The target is a phage tail assembly chaperone from bacteria, possibly a single domain of the full protein. The site spans helical segments and neighboring loops, with a mix of hydrophobic and charged side chains.

Target sequence: MSLSKDQIFAAEDTGLLKVHVPEWNGDVYIRVMSVGERDAYENEWQRKKDTGVDDFRTKFLVRCLVDENGVRLFDNGDVAKLATKSARVMNRLWMAAMEHNSLSDTSIEELAKNSDPGPQAGHS

The binder was a nanobody with this starting sequence: EVQLLESGGGEVQPGGSLRLSCAASGYTSIILFMSWYRQAPGKQREWVSVIFSSGNINYAESVKGRFTISRDNAKNTLYLQMSSLRAEDTAVYYCTSVTVDRARNGELSKYWGQGTLVTVKP

This is the structural model for those sequences.
Amino acid sequence: MSLSKDQIFAAEDTGLLKVHVPEWNGDVYIRVMSVGERDAYENEWQRKKDTGVDDFRTKFLVRCLVDENGVRLFDNGDVAKLATKSARVMNRLWMAAMEHNSLSDTSIEELAKNSDPGPQAGHS
Amino acid sequence: EVQLLESGGGEVQPGGSLRLSCAASGYTSIILFMSWYRQAPGKQREWVSVIFSSGNINYAESVKGRFTISRDNAKNTLYLQMSSLRAEDTAVYYCTSVTVDRARNGELSKYWGQGTLVTVKP
């Protein structure tokens, strides 16, 4: 069945990824950025004369960490404060967010076949 | 670790073209983005271009319209096609890669090549 323009725009084509964070005694959710949001984020990043990468992950996370209703938990002004959180937890959320957003070239099926047997969320 | 090896530098006349290559090898499974930087004698290193794993590409204003970055994901090789070269493009060109280290709990690492010299004769 061929999709119409209106059907395409009305369709929901992303979902939330629930991540349990035992260190924070709760759950967060990860949304998928739209193409436009991802392009804008990457363009903002490259404008900086910055040879480091430390805040790349946190800047990505403020844009995609949401509540169970898909409402963003943080705004872009929260980057510095969120960067004070545990590297262990933030890196785990970053890996989940990267995978859920297909940010890397590595396919999810390749990662799933070769990943550690532990769960992606909550355990270490 | 990732190793980056640039090639394709050389001497060229103004208005000429060169294609730089950067072969990535080593134990990396996840590349977030790759970039070209350059450093002219006596100058600070400056960013030239970036390609993200998404395919999003950006250029420094000074090279926009003359340089084209691309990547062959199957070969893990980054390219910079340079055309309409000018004397001010003379520099050592460096390839960089930012990767996610799965074995180090998602830590990011930035790797640099040794550089390849491009000389545009006056």
């Amino acid at each position: 069945m061929s999709l119409s323009k209106d059907q395409i725009f009305a369709a929901e084509d992303t979902g939330l990824l629930k991540v349990h964070v035992p260190e924070w005694n709760g759950d967060v959710y990860i949304r998928v950025m739209s193409v436009g949001e991802r392009d804008a984020y990457e363009n903002e990043w490259q404008r900086k004369k910055d040879t480091g990468v430390d805040d790349f992950r946190t800047k990505f996370l403020v844009r995609c960490l949401v509540d169970e209703n898909g409402v963003r938990l943080f705004d872009n002004g929260d980057v510095a404060k969120l960067a004070t959180k545990s590297a262990r937890v933030m890196n785990r959320l970053w890996m989940a967010a990267m995978e859920h957003n297909s940010l890397s070239d590595t396919s999810i099926e390749e990662l799933a076949k070769n990943s550690d047997p532990g769960p992606q969320a909550g355990h270490s | 670790e990732v190793q980056l090896l640039e090639s394709g530098g050389g001497e060229v006349q103004p208005g000429g073209s060169l294609r730089l290559s950067c072969a990535a090898s080593g134990y990396t499974s996840i590349i977030l983005f790759m970039s070209w930087y350059r450093q002219a004698p006596g100058k600070q290193r400056e960013w030239v271009s970036v390609i993200f794993s998404s395919g999003n590409i950006n250029y420094a204003e000074s090279v926009k319209g003359r340089f084209t970055i691309s990547r062959d994901n199957a070969k893990n090789t980054l390219y910079l096609q340079m055309s309409s070269l000018r004397a001010e493009d003379t520099a050592v060109y460096y390839c960089t890669s930012v990767t996610v280290d799965r074995a180090r709990n998602g830590e990011l690492s930035k790797y640099w090549g040794q550089g390849t010299l491009v000389t545009v004769k006056p």

All structures and changes in binding described here were computed, not measured. Numbering is sequential along each chain and follows no antibody scheme. Every substitution was in the binder, and each design was built on and compared with the best design so far.

## Design 1: positions 52 and 100

Changing F to M at position 52 (CDR2) and V to W at position 100 (CDR3) was predicted to weaken binding greatly. F52 had rested against target E42 and W45, and V100 against target W94 and M98. The variant could not be placed reliably. Losing one aromatic ring or crowding in another could have been responsible.

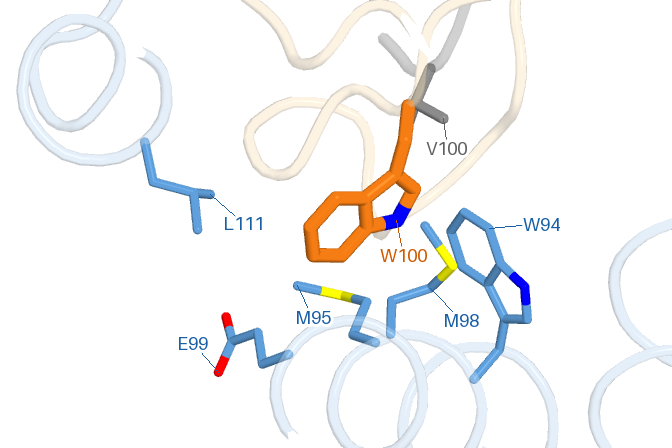
V to W at position 100, with the old side chain gray, the new one orange, and target residues including W94, M95 and M98 blue. Here and below, any dashes link polar atoms that lie close in one sampled model; the text goes by what most predictions agree on, which may be fewer bonds.

## Design 2: position 50

With V to Q at position 50 in CDR2, predicted affinity increased. Valine had only grazed target Q46, whereas glutamine packed against it, probably because a longer, polar side chain suited this neighbor. The pose shifted, and binder framework residue W47 gained contact with target R47. Q50 was carried forward.

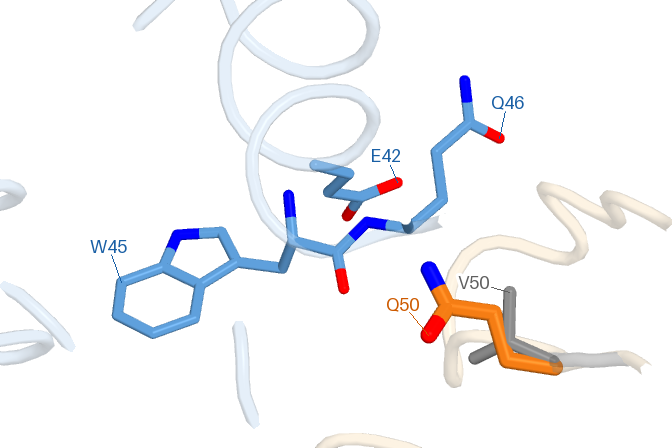
V to Q at position 50 near target E42, W45 and Q46, with the old binder overlaid on the new pose.

## Design 3: position 102

Substituting R to M at position 102 in CDR3 was predicted to diminish binding sharply. Arginine had lain against target M95, and the variant had no dependable pose. Methionine could in principle supply similar packing, so arginine's charge or reach may have mattered.

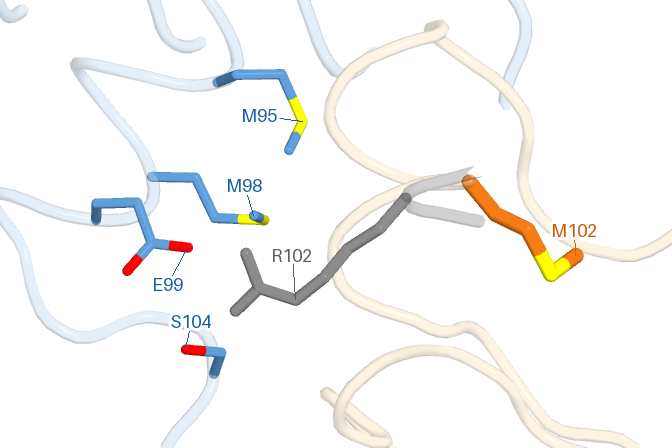
R to M at position 102, overlaid on the earlier pose, near target M95, M98 and E99.

## Design 4: position 27

Y to F at position 27 in CDR1 left predicted binding about the same. Tyrosine had brushed target I108, and phenylalanine brushed target G118 instead. Such marginal contacts suggested that the hydroxyl contributed little. Y27 stayed.

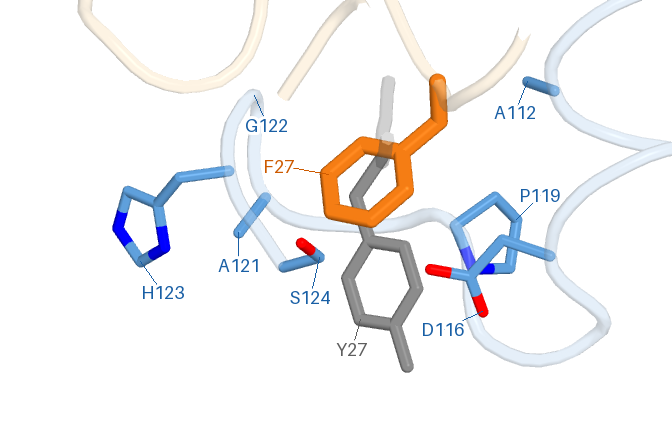
Y to F at position 27, with target residues including A112, D116 and P119.

## Design 5: position 102

The design with R to Q at position 102 scored far below the best design so far. Where arginine had packed against target M95, glutamine gave no trustworthy complex. A neutral polar side chain had now fared as poorly as a hydrophobic one, hinting at a need for positive charge.

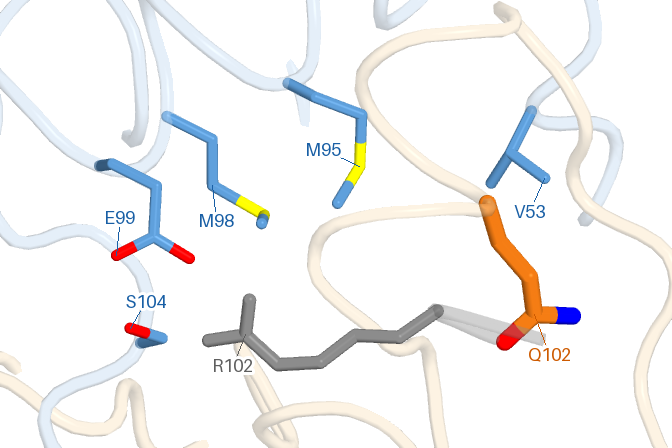
R to Q at position 102, overlaid on the earlier pose, beside target M95, E99 and S104.

## Design 6: position 30

I to N at position 30 in CDR1 was predicted to strengthen binding. Isoleucine had packed against target S104, while asparagine only skimmed S104 and D105. However, the pose shifted: binder I31 formed a backbone-to-backbone hydrogen bond with target D105, binder L32 met target S104, and binder K110 made a salt bridge with target D50. Removing a branched hydrophobe may have let CDR1 settle against this polar loop. N30 was kept.

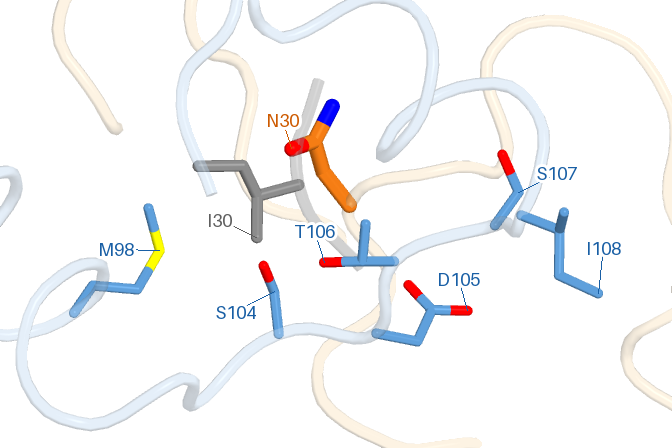
I to N at position 30, next to target S104, D105 and T106.

## Design 7: positions 50 and 105

Predicted binding was weaker with Q to V at position 50 plus N to G at position 105 in CDR3. Valine still contacted target Q46, but glycine traded asparagine's packing against target N91 for glancing contacts with N91, W94 and M95. Binder R102 gained a hydrogen bond to target S104, while binder Y37, W47 and F52 lost contacts with target K48, R47 and F56, respectively. This design alone could not separate the two substitutions.

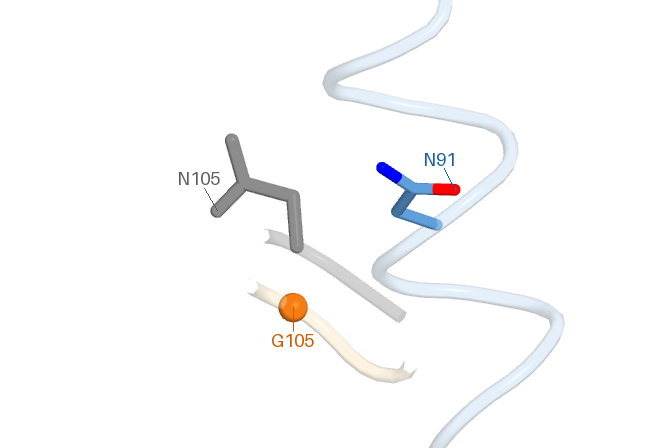
N to G at position 105, beside target N91.

## Design 8: position 54

Predicted affinity decreased with S to R at position 54 in CDR2. Serine had hydrogen-bonded to target E42. Arginine formed salt bridges with target D39 and E42, but also pressed against the positively charged target R38. Binder W47 and S53 lost their packing with target R47 and S104. Repulsion and extra bulk plausibly outweighed the new salt bridges.

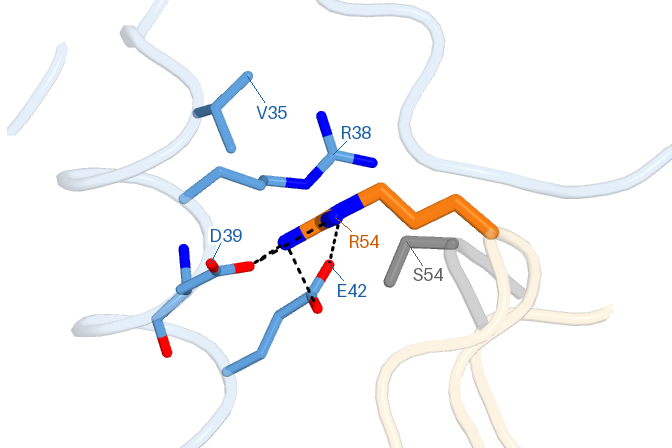
S to R at position 54, among target R38, D39 and E42.

## Design 9: position 32

L to N at position 32 in CDR1 was predicted to weaken binding severely. Leucine had nestled among target F56, W94, L103 and S104, and the variant had no reliable placement. Asparagine is similar in size, so the likely problem was burying a polar amide in a largely hydrophobic patch.

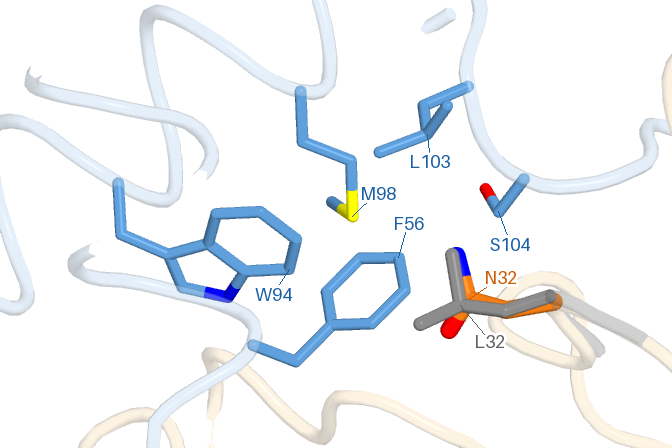
L to N at position 32, overlaid on the earlier pose, with target F56, W94 and L103.

## Design 10: positions 31 and 32

Combining I to R at position 31 with L to Y at position 32 made predicted binding much weaker. R31 retained the backbone pairing with target D105 and added a salt bridge to it. Y32 kept leucine's contacts with target F56 and L103 but lost W94 and S104. In the shifted pose, binder N30 packed against target S104, while binder Y37, W47 and F52 lost contacts. Tyrosine may have been too bulky, although neither substitution was tested alone.

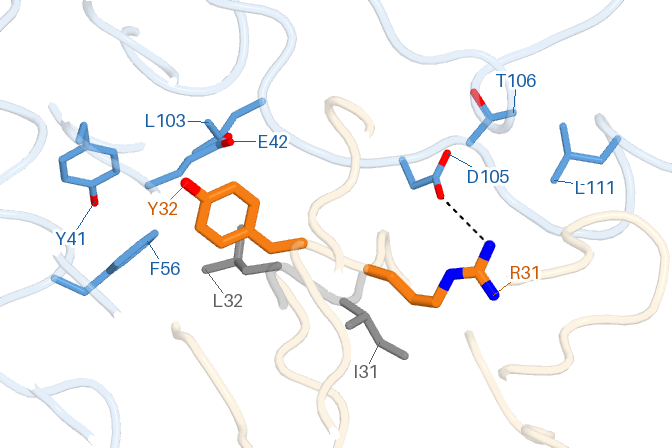
I to R at position 31 and L to Y at position 32, near target F56, L103 and D105.

## Design 11: position 106

G to D at position 106 in CDR3 caused a large decrease in predicted affinity. The glycine backbone had hydrogen-bonded to target W94, and no convincing pose emerged with aspartate. There may have been little room for a side chain, especially a charged one.

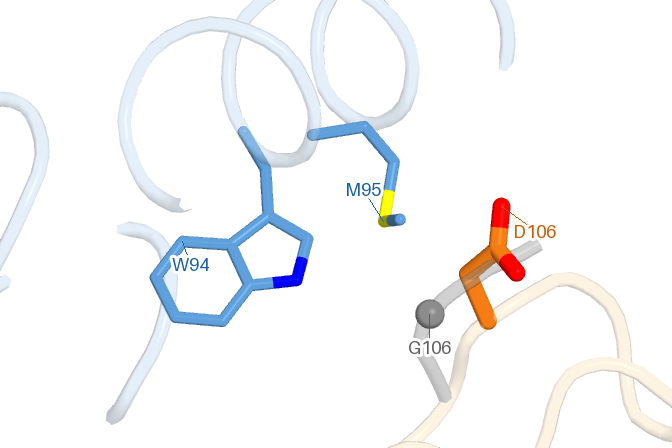
G to D at position 106, next to target W94 and M95.

## Design 12: position 58

With N to K at position 58 in CDR2, the design scored far below the best design so far. Asparagine had hydrogen-bonded to target N43 and Q46 and packed against the latter. The variant's binding mode was uncertain. Lysine is longer and cannot both donate and accept hydrogen bonds as an amide does, which may explain the drop.

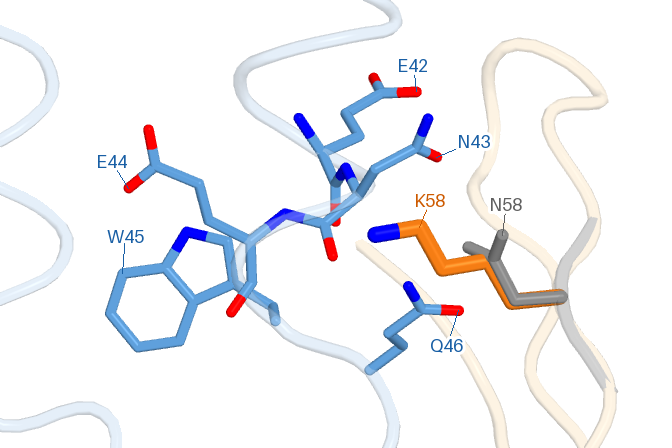
N to K at position 58, overlaid on the earlier pose, near target N43 and Q46.

## Design 13: position 102

R to H at position 102 was predicted to diminish binding greatly. In the best design so far, arginine both lay against target M95 and formed a salt bridge with target E99. Histidine held no consistent contact, the pose moved, and binder Y37, W47 and S53 lost interactions. Like methionine and glutamine, histidine is shorter than arginine and largely uncharged, so all three results suggested a need for length and positive charge.

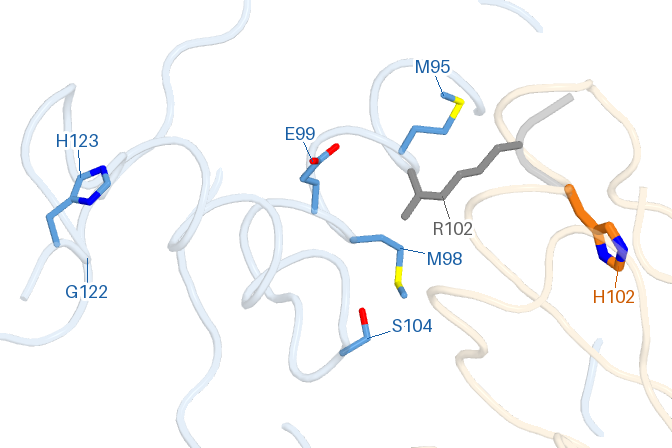
R to H at position 102, with target M95, M98 and E99.

## Design 14: position 106

Predicted binding was far weaker after G to V at position 106. Valine packed against target N91, but the backbone hydrogen bond to target W94 disappeared. Binder N105 lost its own contact with N91, and binder W47 and K110 lost interactions with target R47 and D50. Since charged and hydrophobic replacements both fared badly, glycine's small size or backbone freedom probably mattered.

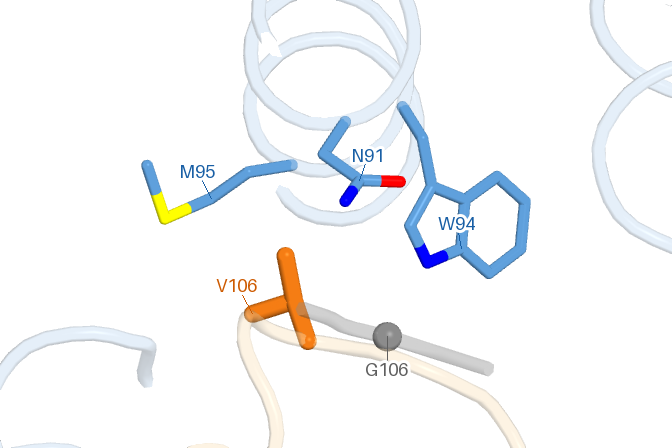
G to V at position 106, near target N91, W94 and M95.

## Design 15: position 50

On its own, Q to V at position 50 was predicted to weaken binding. Packing against target Q46 dwindled to a light touch, and binder Y37, W47 and F52 lost the same contacts as in design 7. This agreed with design 2. It also meant that valine could account for the decline in design 7, leaving the effect of glycine at position 105 unresolved.

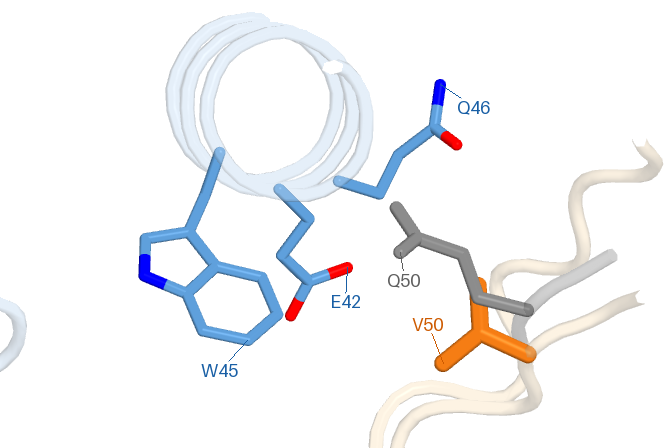
Q to V at position 50, beside target E42, W45 and Q46.

## Design 16: positions 29 and 98

Together, S to F at position 29 (CDR1) and V to I at position 98 (CDR3) were predicted to boost binding. Serine's hydrogen bond to target E110 gave way to one between the F29 backbone and target S107. I98 kept valine's contact with target V53 and also reached T51, perhaps through its extra carbon.

As the pose shifted, binder N30 hydrogen-bonded to target S104, and binder F33 and Y37 engaged target T51, though binder K110 lost its salt bridge with target D50. Both substitutions were kept, and neither could be credited separately.

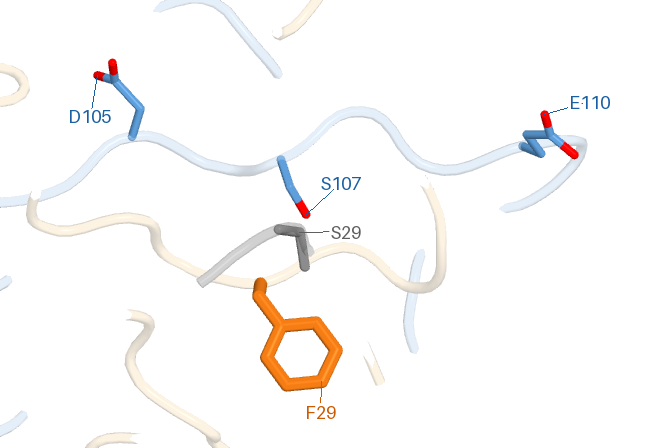
S to F at position 29, near target D105, S107 and E110.

## What the predictions favor

Design 16 was the best overall and scored far above the start, with a confidently predicted interface. It carried F29, N30, Q50 and I98.

Final sequence: EVQLLESGGGEVQPGGSLRLSCAASGYTFNILFMSWYRQAPGKQREWVSQIFSSGNINYAESVKGRFTISRDNAKNTLYLQMSSLRAEDTAVYYCTSITVDRARNGELSKYWGQGTLVTVKP

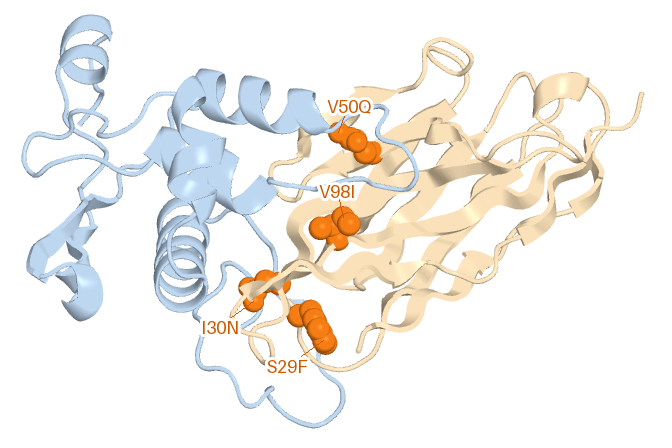
The final complex, with the target pale blue, the binder pale orange, and side chains that differ from the start as orange spheres.

The predictions favor a hydrophobic center with well-matched polar contacts around it. Binder L32 suits the patch formed by target F56, W94 and L103, apparently as a medium-sized aliphatic residue. Binder F52, I98, V100 and L108 add further packing, although none was tested alone.

Around that center, they favor amides at binder positions 50 and 58 facing target Q46 and N43, and a small hydrogen-bonding residue at 54 for target E42. In CDR1, asparagine is preferred to isoleucine at 30, with the adjacent backbone paired to target D105. In CDR3, they favor arginine at 102 for target M95 and E99, and glycine at 106 beside target W94.

The changes to avoid are a polar residue at binder position 32, shorter neutral residues at 102, a side chain at 106, valine at 50, and long cationic residues at 54 or 58. A new salt bridge did not ensure stronger predicted binding when the surrounding contacts suffered.